User: The target is small ribosomal subunit protein uS10 from Saccharomyces cerevisiae.

Target sequence: SDFQKEKVEEQEQQQQQIIKIRITLTSTKVKQLENVSSNIVKNAEQHNLVKKGPVRLPTKVLKISTRKTPNGEGSKTWETYEMRIHKRYIDLEAPVQIVKRITQITIEPGVDVEVVVASN

Starting binder: GIYEIQVVFELEDDGEEPYREDVIFDDDKGDNYDYVEETINNIFDEVLEVFKNDPLDDDFLKEFNEIKNKILDYFKKEFQ

In silico complex, binder last:
Amino acid sequence: SDFQKEKVEEQEQQQQQIIKIRITLTSTKVKQLENVSSNIVKNAEQHNLVKKGPVRLPTKVLKISTRKTPNGEGSKTWETYEMRIHKRYIDLEAPVQIVKRITQITIEPGVDVEVVVASN
Amino acid sequence: GIYEIQVVFELEDDGEEPYREDVIFDDDKGDNYDYVEETINNIFDEVLEVFKNDPLDDDFLKEFNEIKNKILDYFKKEFQ
Repeated sequence: SDFQKEKVEEQEQQQQQIIKIRITLTSTKVKQLENVSSNIVKNAEQHNLVKKGPVRLPTKVLKISTRKTPNGEGSKTWETYEMRIHKRYIDLEAPVQIVKRITQITIEPGVDVEVVVASN
Repeated sequence: GIYEIQVVFELEDDGEEPYREDVIFDDDKGDNYDYVEETINNIFDEVLEVFKNDPLDDDFLKEFNEIKNKILDYFKKEFQ
């Protein structure tokens, strides 16, 4: 009957259900992070996905400095080393098949990609 | 001489005070390289603990260890 046909079509549509995901990008290499972020945004736009971001999370900054002051001389030359960890996230709403494709595209050395499914 | 190592860790632009540790070594007062090495290794282990929830890849660990080794080599030369 028409009612049974409508139920099957609704079940097929539910199997292609949109899921909400958060893609978190972490790297010490800001250029590579920007490249991955841009590729995710471009892919989301090509599939007309609902997106939020990229959102910049606070950067973790480590600074380590050494100096020598042998005679109390006024020459205070520090040798400084710095590491930064940059982190950003992008929220997307996408069918599962599209999420898998985006995950494959975002593989780049030096950039960690974490995908978490958000539930409501 | 008097040698100082300063470690500063912060989240940029979050308004919290940075974590700071200052350590002074003085080889004229009996500090030797073994003590310096142990102290620096402990400091870097503590710093690494701060990053335990971050995805640390081989490139990060390589850079982190390179910094530590440069500092240890500096002190090894100075404390001969």

All structures and effects on binding are predictions rather than measurements, and may be mistaken.

The first trial makes Ile5Leu/Phe9Leu in the binder. What happens?

Expert: The pair is expected to enhance affinity, and this variant becomes the reference, the design on which further mutations build. Both positions lie in the binder's first strand. Ile5 rests against target Ile64 and Thr66, which Leu5 only grazes. Leu9 keeps the contact of Phe9 with target Lys60 and adds Leu62. Leucine may fit that nonpolar patch better, but this trial cannot separate the two mutations.

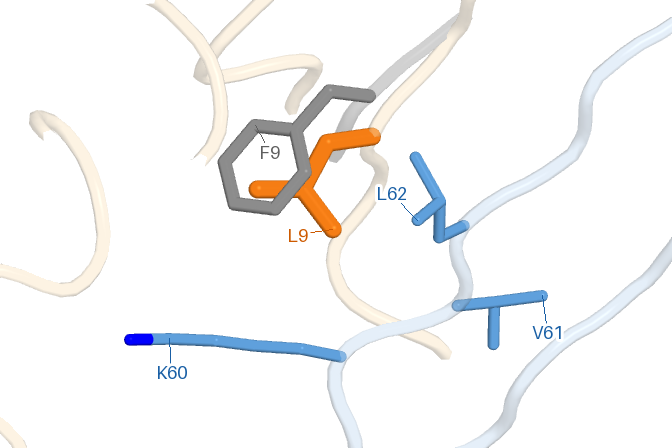
Phe9Leu, with the old side chain in gray, the new one in orange, and target Lys60, Val61 and Leu62 in blue. The close-ups each come from a single predicted structure, whose polar contacts are dashed; some don't hold up in repeat predictions, and the text doesn't count them.

User: What does Pro55Ile do?

Expert: Predicted affinity is about the same, so the reference keeps proline. This binder loop residue lies against target Asp112, and isoleucine reaches Glu114 as well. A larger hydrocarbon side chain probably has little to gain from these acidic neighbors.

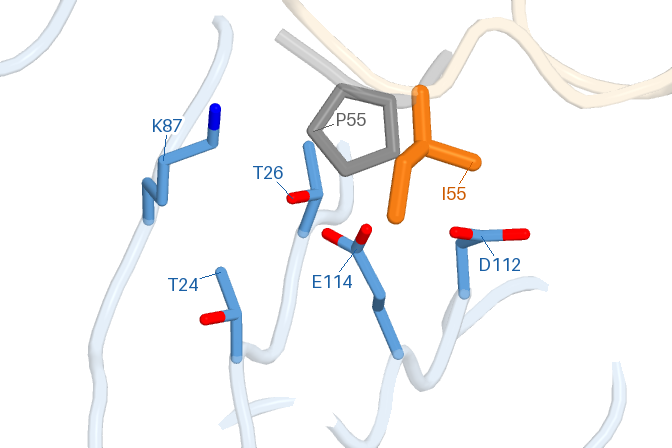
Pro55Ile with target Thr24, Thr26, Lys87, Asp112 and Glu114.

User: And Ile2Asn?

Expert: That is a predicted loss, and Ile2 stays. At the start of the binder's first strand, Ile2 pairs its backbone with that of target Thr69. Asn2 instead makes a backbone hydrogen bond to target Arg67, and binder Tyr3 moves from target Lys68 to Pro70. Isoleucine favors an extended strand more than asparagine does, so it may hold this end in place.

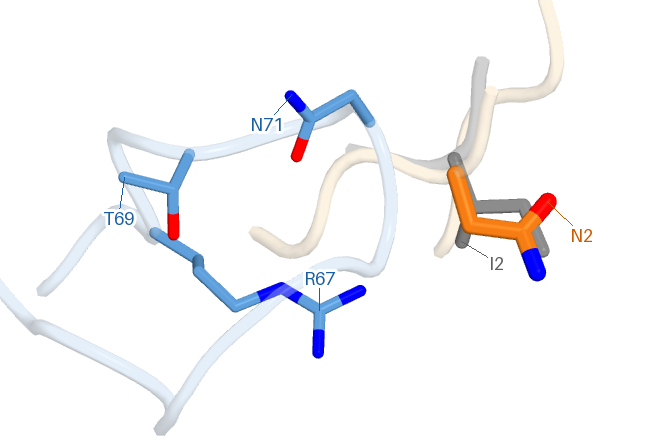
Ile2Asn beside target Arg67, Thr69 and Asn71.

User: How does Ile2Glu/Leu5Glu fare?

Expert: This variant is far less likely to bind, by the model, and is set aside. In the reference, Ile2 pairs with target Thr69 and Leu5 skims target Ile64, Ser65 and Thr66. The variant cannot be placed reliably, so its contacts offer no explanation. Charge beside a largely nonpolar surface could disrupt the strand pairing, though neither mutation can be blamed alone.

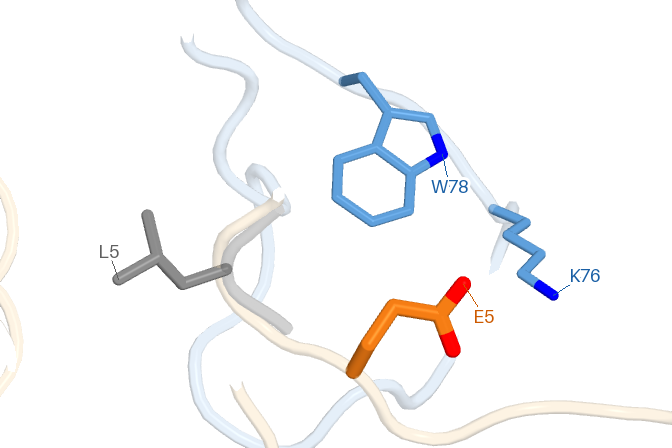
Leu5Glu, with the old binder superimposed on the new pose, and target Lys76 and Trp78.

User: What about Val8Trp, further along that strand?

Expert: It is predicted to bind more weakly, so valine remains. Both residues pair with the backbone of target Lys63, and tryptophan also leans against that lysine, while binder Glu4 loses touch with target Trp78. Valine's beta-branched shape suits a strand, which may matter more here than added contact.

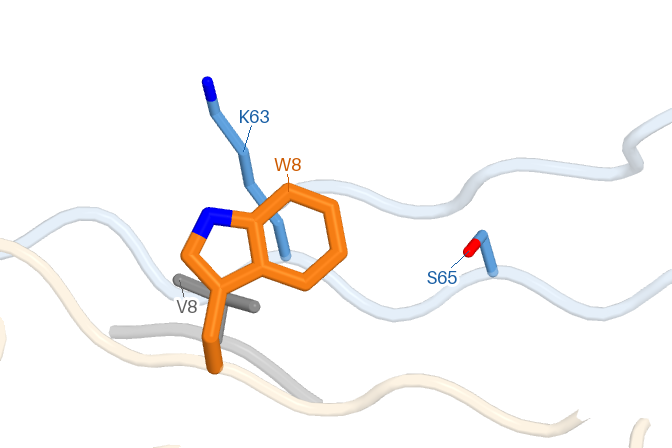
Val8Trp next to target Lys63 and Ser65.

User: What comes of Asp57Gly?

Expert: A predicted gain, and the variant becomes the reference. Asp57, in the loop between the binder's helices, only brushes target Gly110, Val111 and Asp112. Gly57 makes a backbone hydrogen bond to that aspartate, and binder Glu63 gains a hydrogen bond to target Thr28 and a salt bridge with Lys29. Removing a negative charge near another probably lets the loop settle closer, perhaps aided by glycine's flexibility.

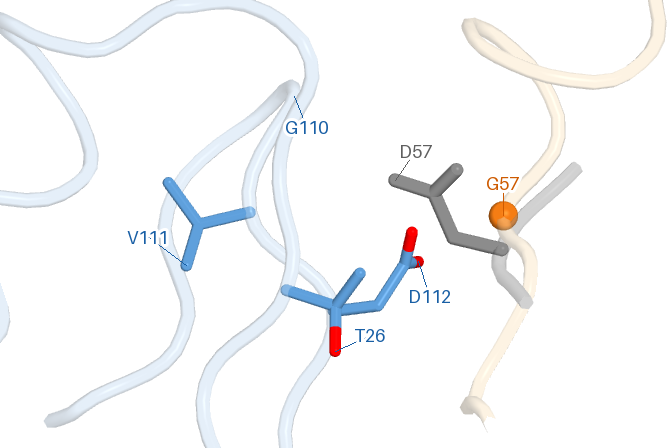
Asp57Gly with target Thr26, Gly110, Val111 and Asp112.

User: What is the effect of Leu9Phe?

Expert: It is expected to reduce affinity sharply, so Leu9 is kept. Phenylalanine still meets target Lys60 and Leu62 and adds Val61, but binder Glu10 loses its salt bridge with target Lys63, and binder Glu4 comes away from target Trp78. The ring may be too bulky for the strand to sit well. Because this trial isolates position 9, it suggests that Leu9 contributes to the first trial's gain.

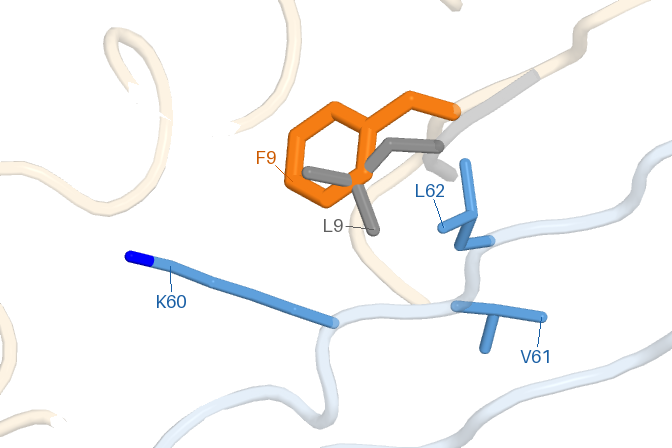
Leu9Phe against target Lys60, Val61 and Leu62.

User: And Tyr3Trp/Val8Asn together?

Expert: They are expected to hurt binding, and neither is carried forward. Binder Trp3 lies against target Lys68 as tyrosine does, and Asn8 preserves the backbone pairing with target Lys63. Elsewhere, binder Val47 loses contact with target Leu62. Asparagine's weaker preference for strands would fit the earlier result at position 8, but the contacts do not show which mutation is responsible.

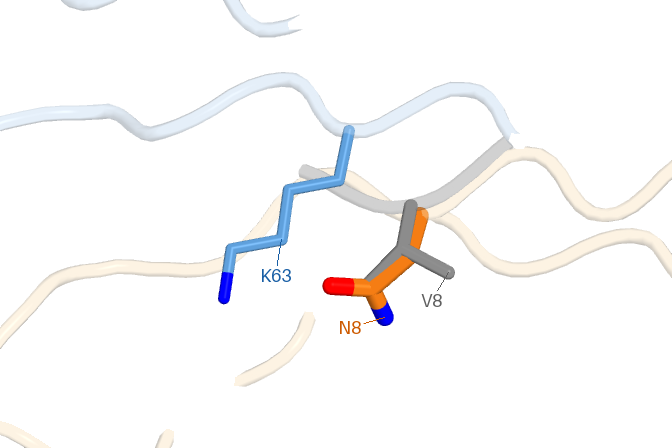
Val8Asn beside target Lys63.

User: What does Tyr74Gln do in the second helix?

Expert: It leaves predicted binding essentially unchanged, and the reference stands. Tyr74 has only glancing contact with target Thr66 and Lys68, whereas glutamine hydrogen bonds to target Glu79 and Tyr81. Such bonds compete with water, which may be why they bring no net benefit.

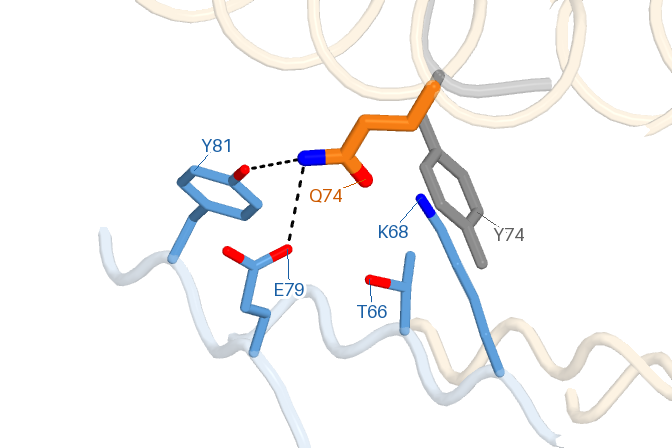
Tyr74Gln among target Thr66, Lys68, Glu79 and Tyr81.

User: How about Ile67Thr, in the same helix?

Expert: No real change in affinity is expected, and isoleucine stays. Ile67 sits against target Tyr81 and Met83, while the smaller, more polar threonine reaches only the tyrosine. Binder Phe60 and Phe64 also cover that methionine, so the lost contact may be dispensable.

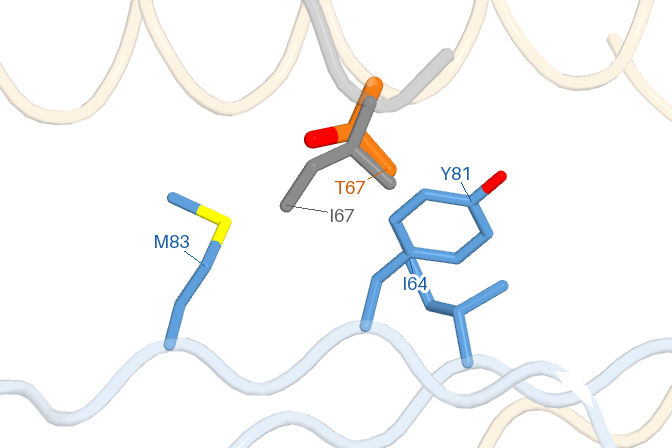
Ile67Thr with target Ile64, Tyr81 and Met83.

User: What follows from Glu12Asp?

Expert: The model rates it about as likely to bind as the reference, which is retained. Just past the binder's first strand, either residue pairs with the backbone of target Thr59. The shorter aspartate hydrogen bonds further with that threonine and trades a salt bridge with target Arg84 for one with Arg56. With basic partners available to both acids, the exchange appears to even out.

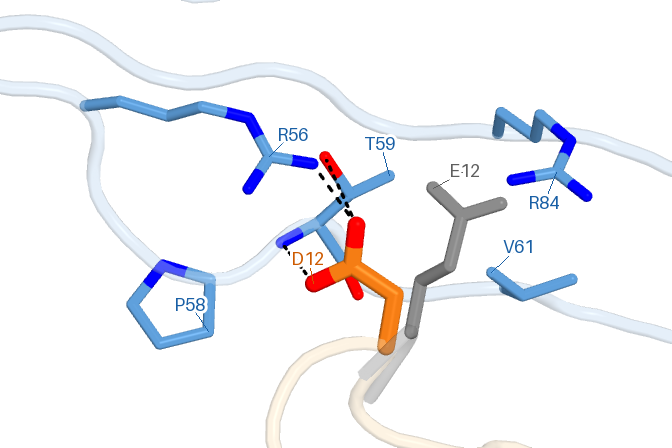
Glu12Asp with target Arg56, Pro58, Thr59, Val61 and Arg84.

User: And Tyr3Gln?

Expert: That brings a large predicted loss, so tyrosine remains. Tyr3 lies along target Lys68, but glutamine only grazes target Arg67 and the stretch from Pro70 to Gly72. Binder Ile2 switches its backbone pairing from target Thr69 to Pro70, and binder Glu4 loses both its pairing and its salt bridge with target Arg67. An aromatic ring against the lysine's hydrocarbon stem seems to anchor this end of the strand.

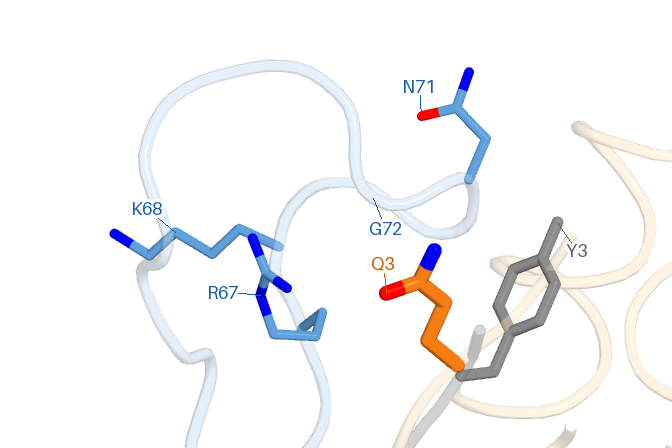
Tyr3Gln near target Arg67, Lys68, Asn71 and Gly72.

User: What happens with Pro18Leu?

Expert: The variant is predicted to bind more tightly and becomes the reference. Pro18, in the binder's second strand, has no lasting contact with the target, whereas leucine reaches target Lys60, which binder Leu11 now leaves. Binder Asp13 also gains contact with target Pro58, and binder Leu56 with target Thr26. The benefit may come from covering the lysine's stem, from restoring the backbone NH that proline lacks, or both.

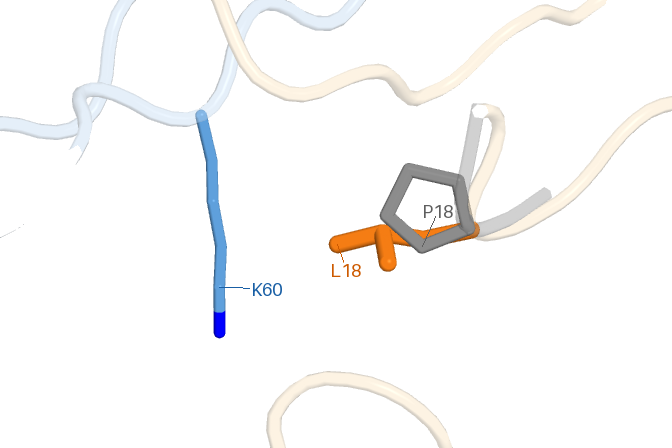
Pro18Leu beside target Lys60.

User: How does Tyr3Glu/Phe51Gln compare?

Expert: It is expected to reduce affinity and is not adopted. Binder Glu3 makes only faint contact with target Lys68, despite their opposite charges. In the binder's first helix, Phe51 touches target Lys60 and Ile85, and glutamine keeps only the lysine. The pose shifts, with binder Ile2 and Glu4 pairing two residues further along the target, at Asn71 and Thr69. That fits an anchoring role for Tyr3, although either mutation could contribute.

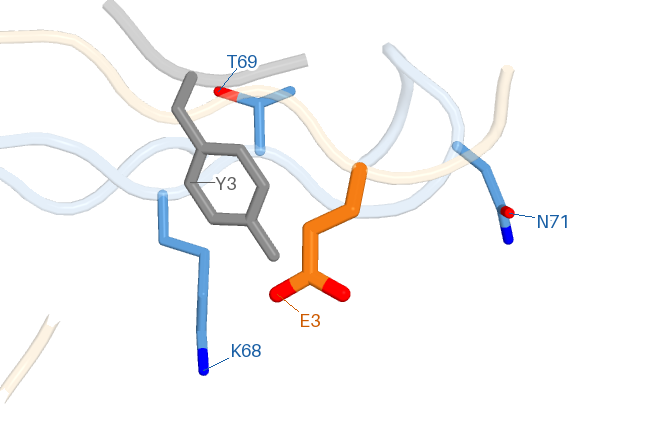
Tyr3Glu, with the old binder superimposed on the new pose, and target Lys68, Thr69 and Asn71.

User: What about Pro55Gly?

Expert: Its predicted effect is neutral, so proline stays. In the current reference, Pro55 rests on target Thr24 and Glu114, while glycine merely brushes target Asp112. Binder Glu12 and Asp13 meanwhile gain salt bridges with target Arg56. Taken with the isoleucine variant, this suggests that the side chain at position 55 matters little.

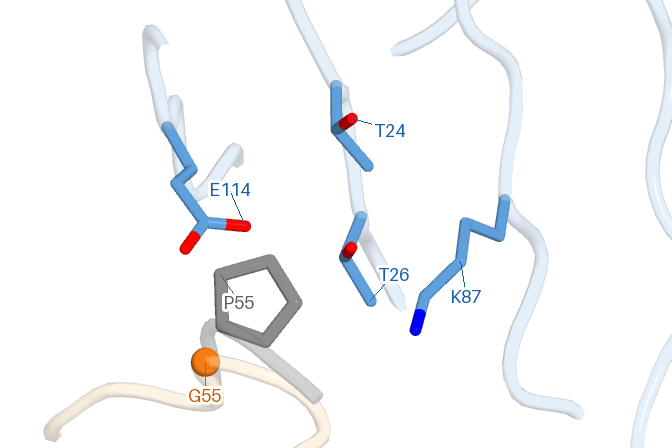
Pro55Gly with target Thr24, Thr26, Lys87 and Glu114.

User: What does Glu10Trp do?

Expert: Affinity is expected to stay level, and the reference keeps glutamate. Both residues pair the binder's first strand with the backbone of target Val61. Tryptophan gives up the salt bridge to target Lys63 and instead lies across that lysine and Val61, so nonpolar contact plausibly makes up for the lost charge pair.

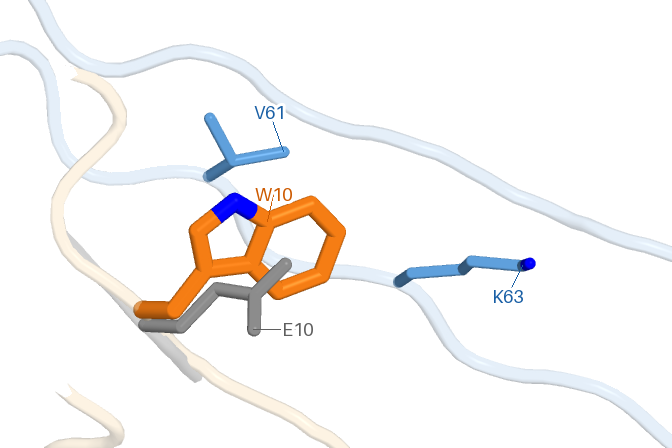
Glu10Trp next to target Val61 and Lys63.

User: And Phe51Leu/Pro55Gly?

Expert: The pair is predicted to bind about as well as the reference, which is unchanged. Binder Leu51 loses target Lys60 but holds on to Ile85, and Gly55 again makes only light contact. Since Pro55Gly alone is neutral, leucine appears to be an adequate substitute. Gln51 keeps the opposite partner, hinting that the nonpolar contact with target Ile85 matters more, though that variant also alters position 3.

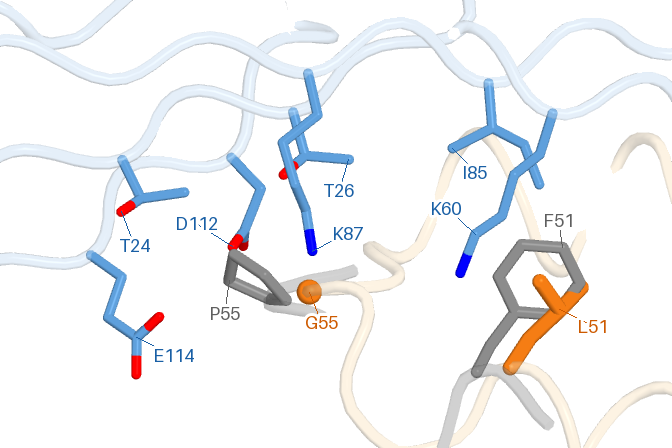
Phe51Leu/Pro55Gly with target residues including Thr26, Lys60, Ile85, Lys87 and Asp112.

User: How does Gln6Thr turn out?

Expert: It makes no appreciable difference to predicted affinity, and glutamine is retained. Threonine preserves the first strand's backbone pairing with target Ser65 but no longer reaches target Trp78, and binder Glu4 loses its salt bridge with target Arg67. Threonine's preference for strands may offset those losses.

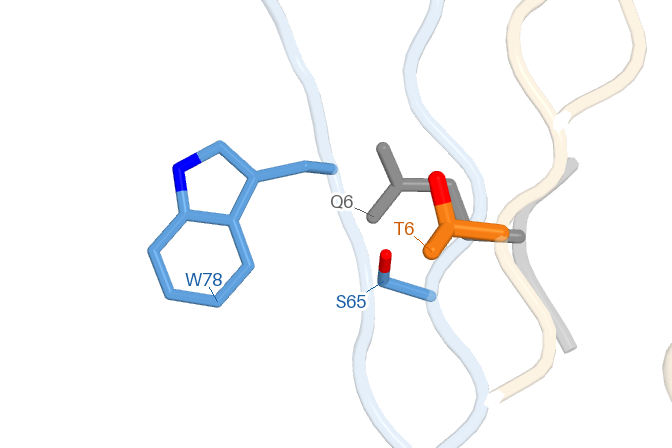
Gln6Thr beside target Ser65 and Trp78.

User: Which design is best overall, and what does this target want from a binder?

Expert: The best carries Ile5Leu/Phe9Leu/Pro18Leu/Asp57Gly. It is predicted to bind far more tightly than the starting binder, with a confidently modelled interface.

Final binder: GIYELQVVLELEDDGEELYREDVIFDDDKGDNYDYVEETINNIFDEVLEVFKNDPLGDDFLKEFNEIKNKILDYFKKEFQ

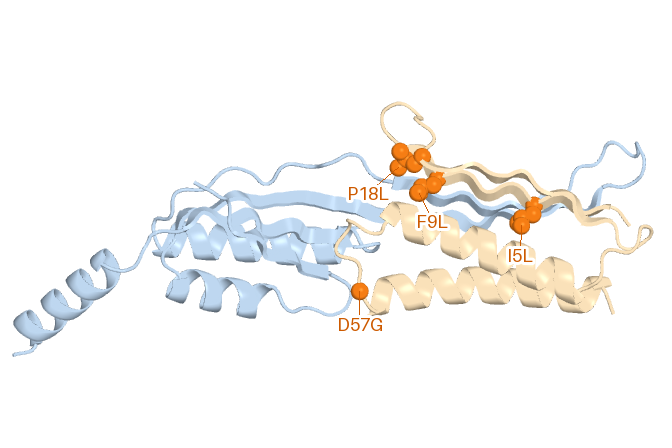
The whole final complex, with the target in pale blue, the binder in pale orange, and side chains that differ from the start as orange spheres.

The predictions favor a binder strand whose even positions, from 2 to 12, pair with the target backbone from Thr69 back to Thr59. Beta-branched residues suit binder positions 2 and 8. Position 3 does best with tyrosine against target Lys68, and position 9 with leucine against target Lys60 and Leu62. Leucine is also preferred to proline at binder position 18, where it reaches that same Lys60.

The binder's helices supply a nonpolar face, including Phe44, Val47, Phe51, Phe60, Phe64 and Ile71, that covers target Leu62, Ile64, Tyr81, Met83 and Ile85, although most of these binder residues go untested. Between the helices, glycine is favored over aspartate at position 57, next to target Asp112. Binder positions 6, 10, 12, 55, 67 and 74 tolerate the substitutions tried, and position 51 appears to accept leucine.

The predictions argue against phenylalanine at binder position 9, tryptophan at 8, asparagine at 2, glutamates at 2 and 5 together, and loss of the ring at 3. Extra contacts alone often bring no predicted gain, and keeping the paired strand aligned appears to matter more.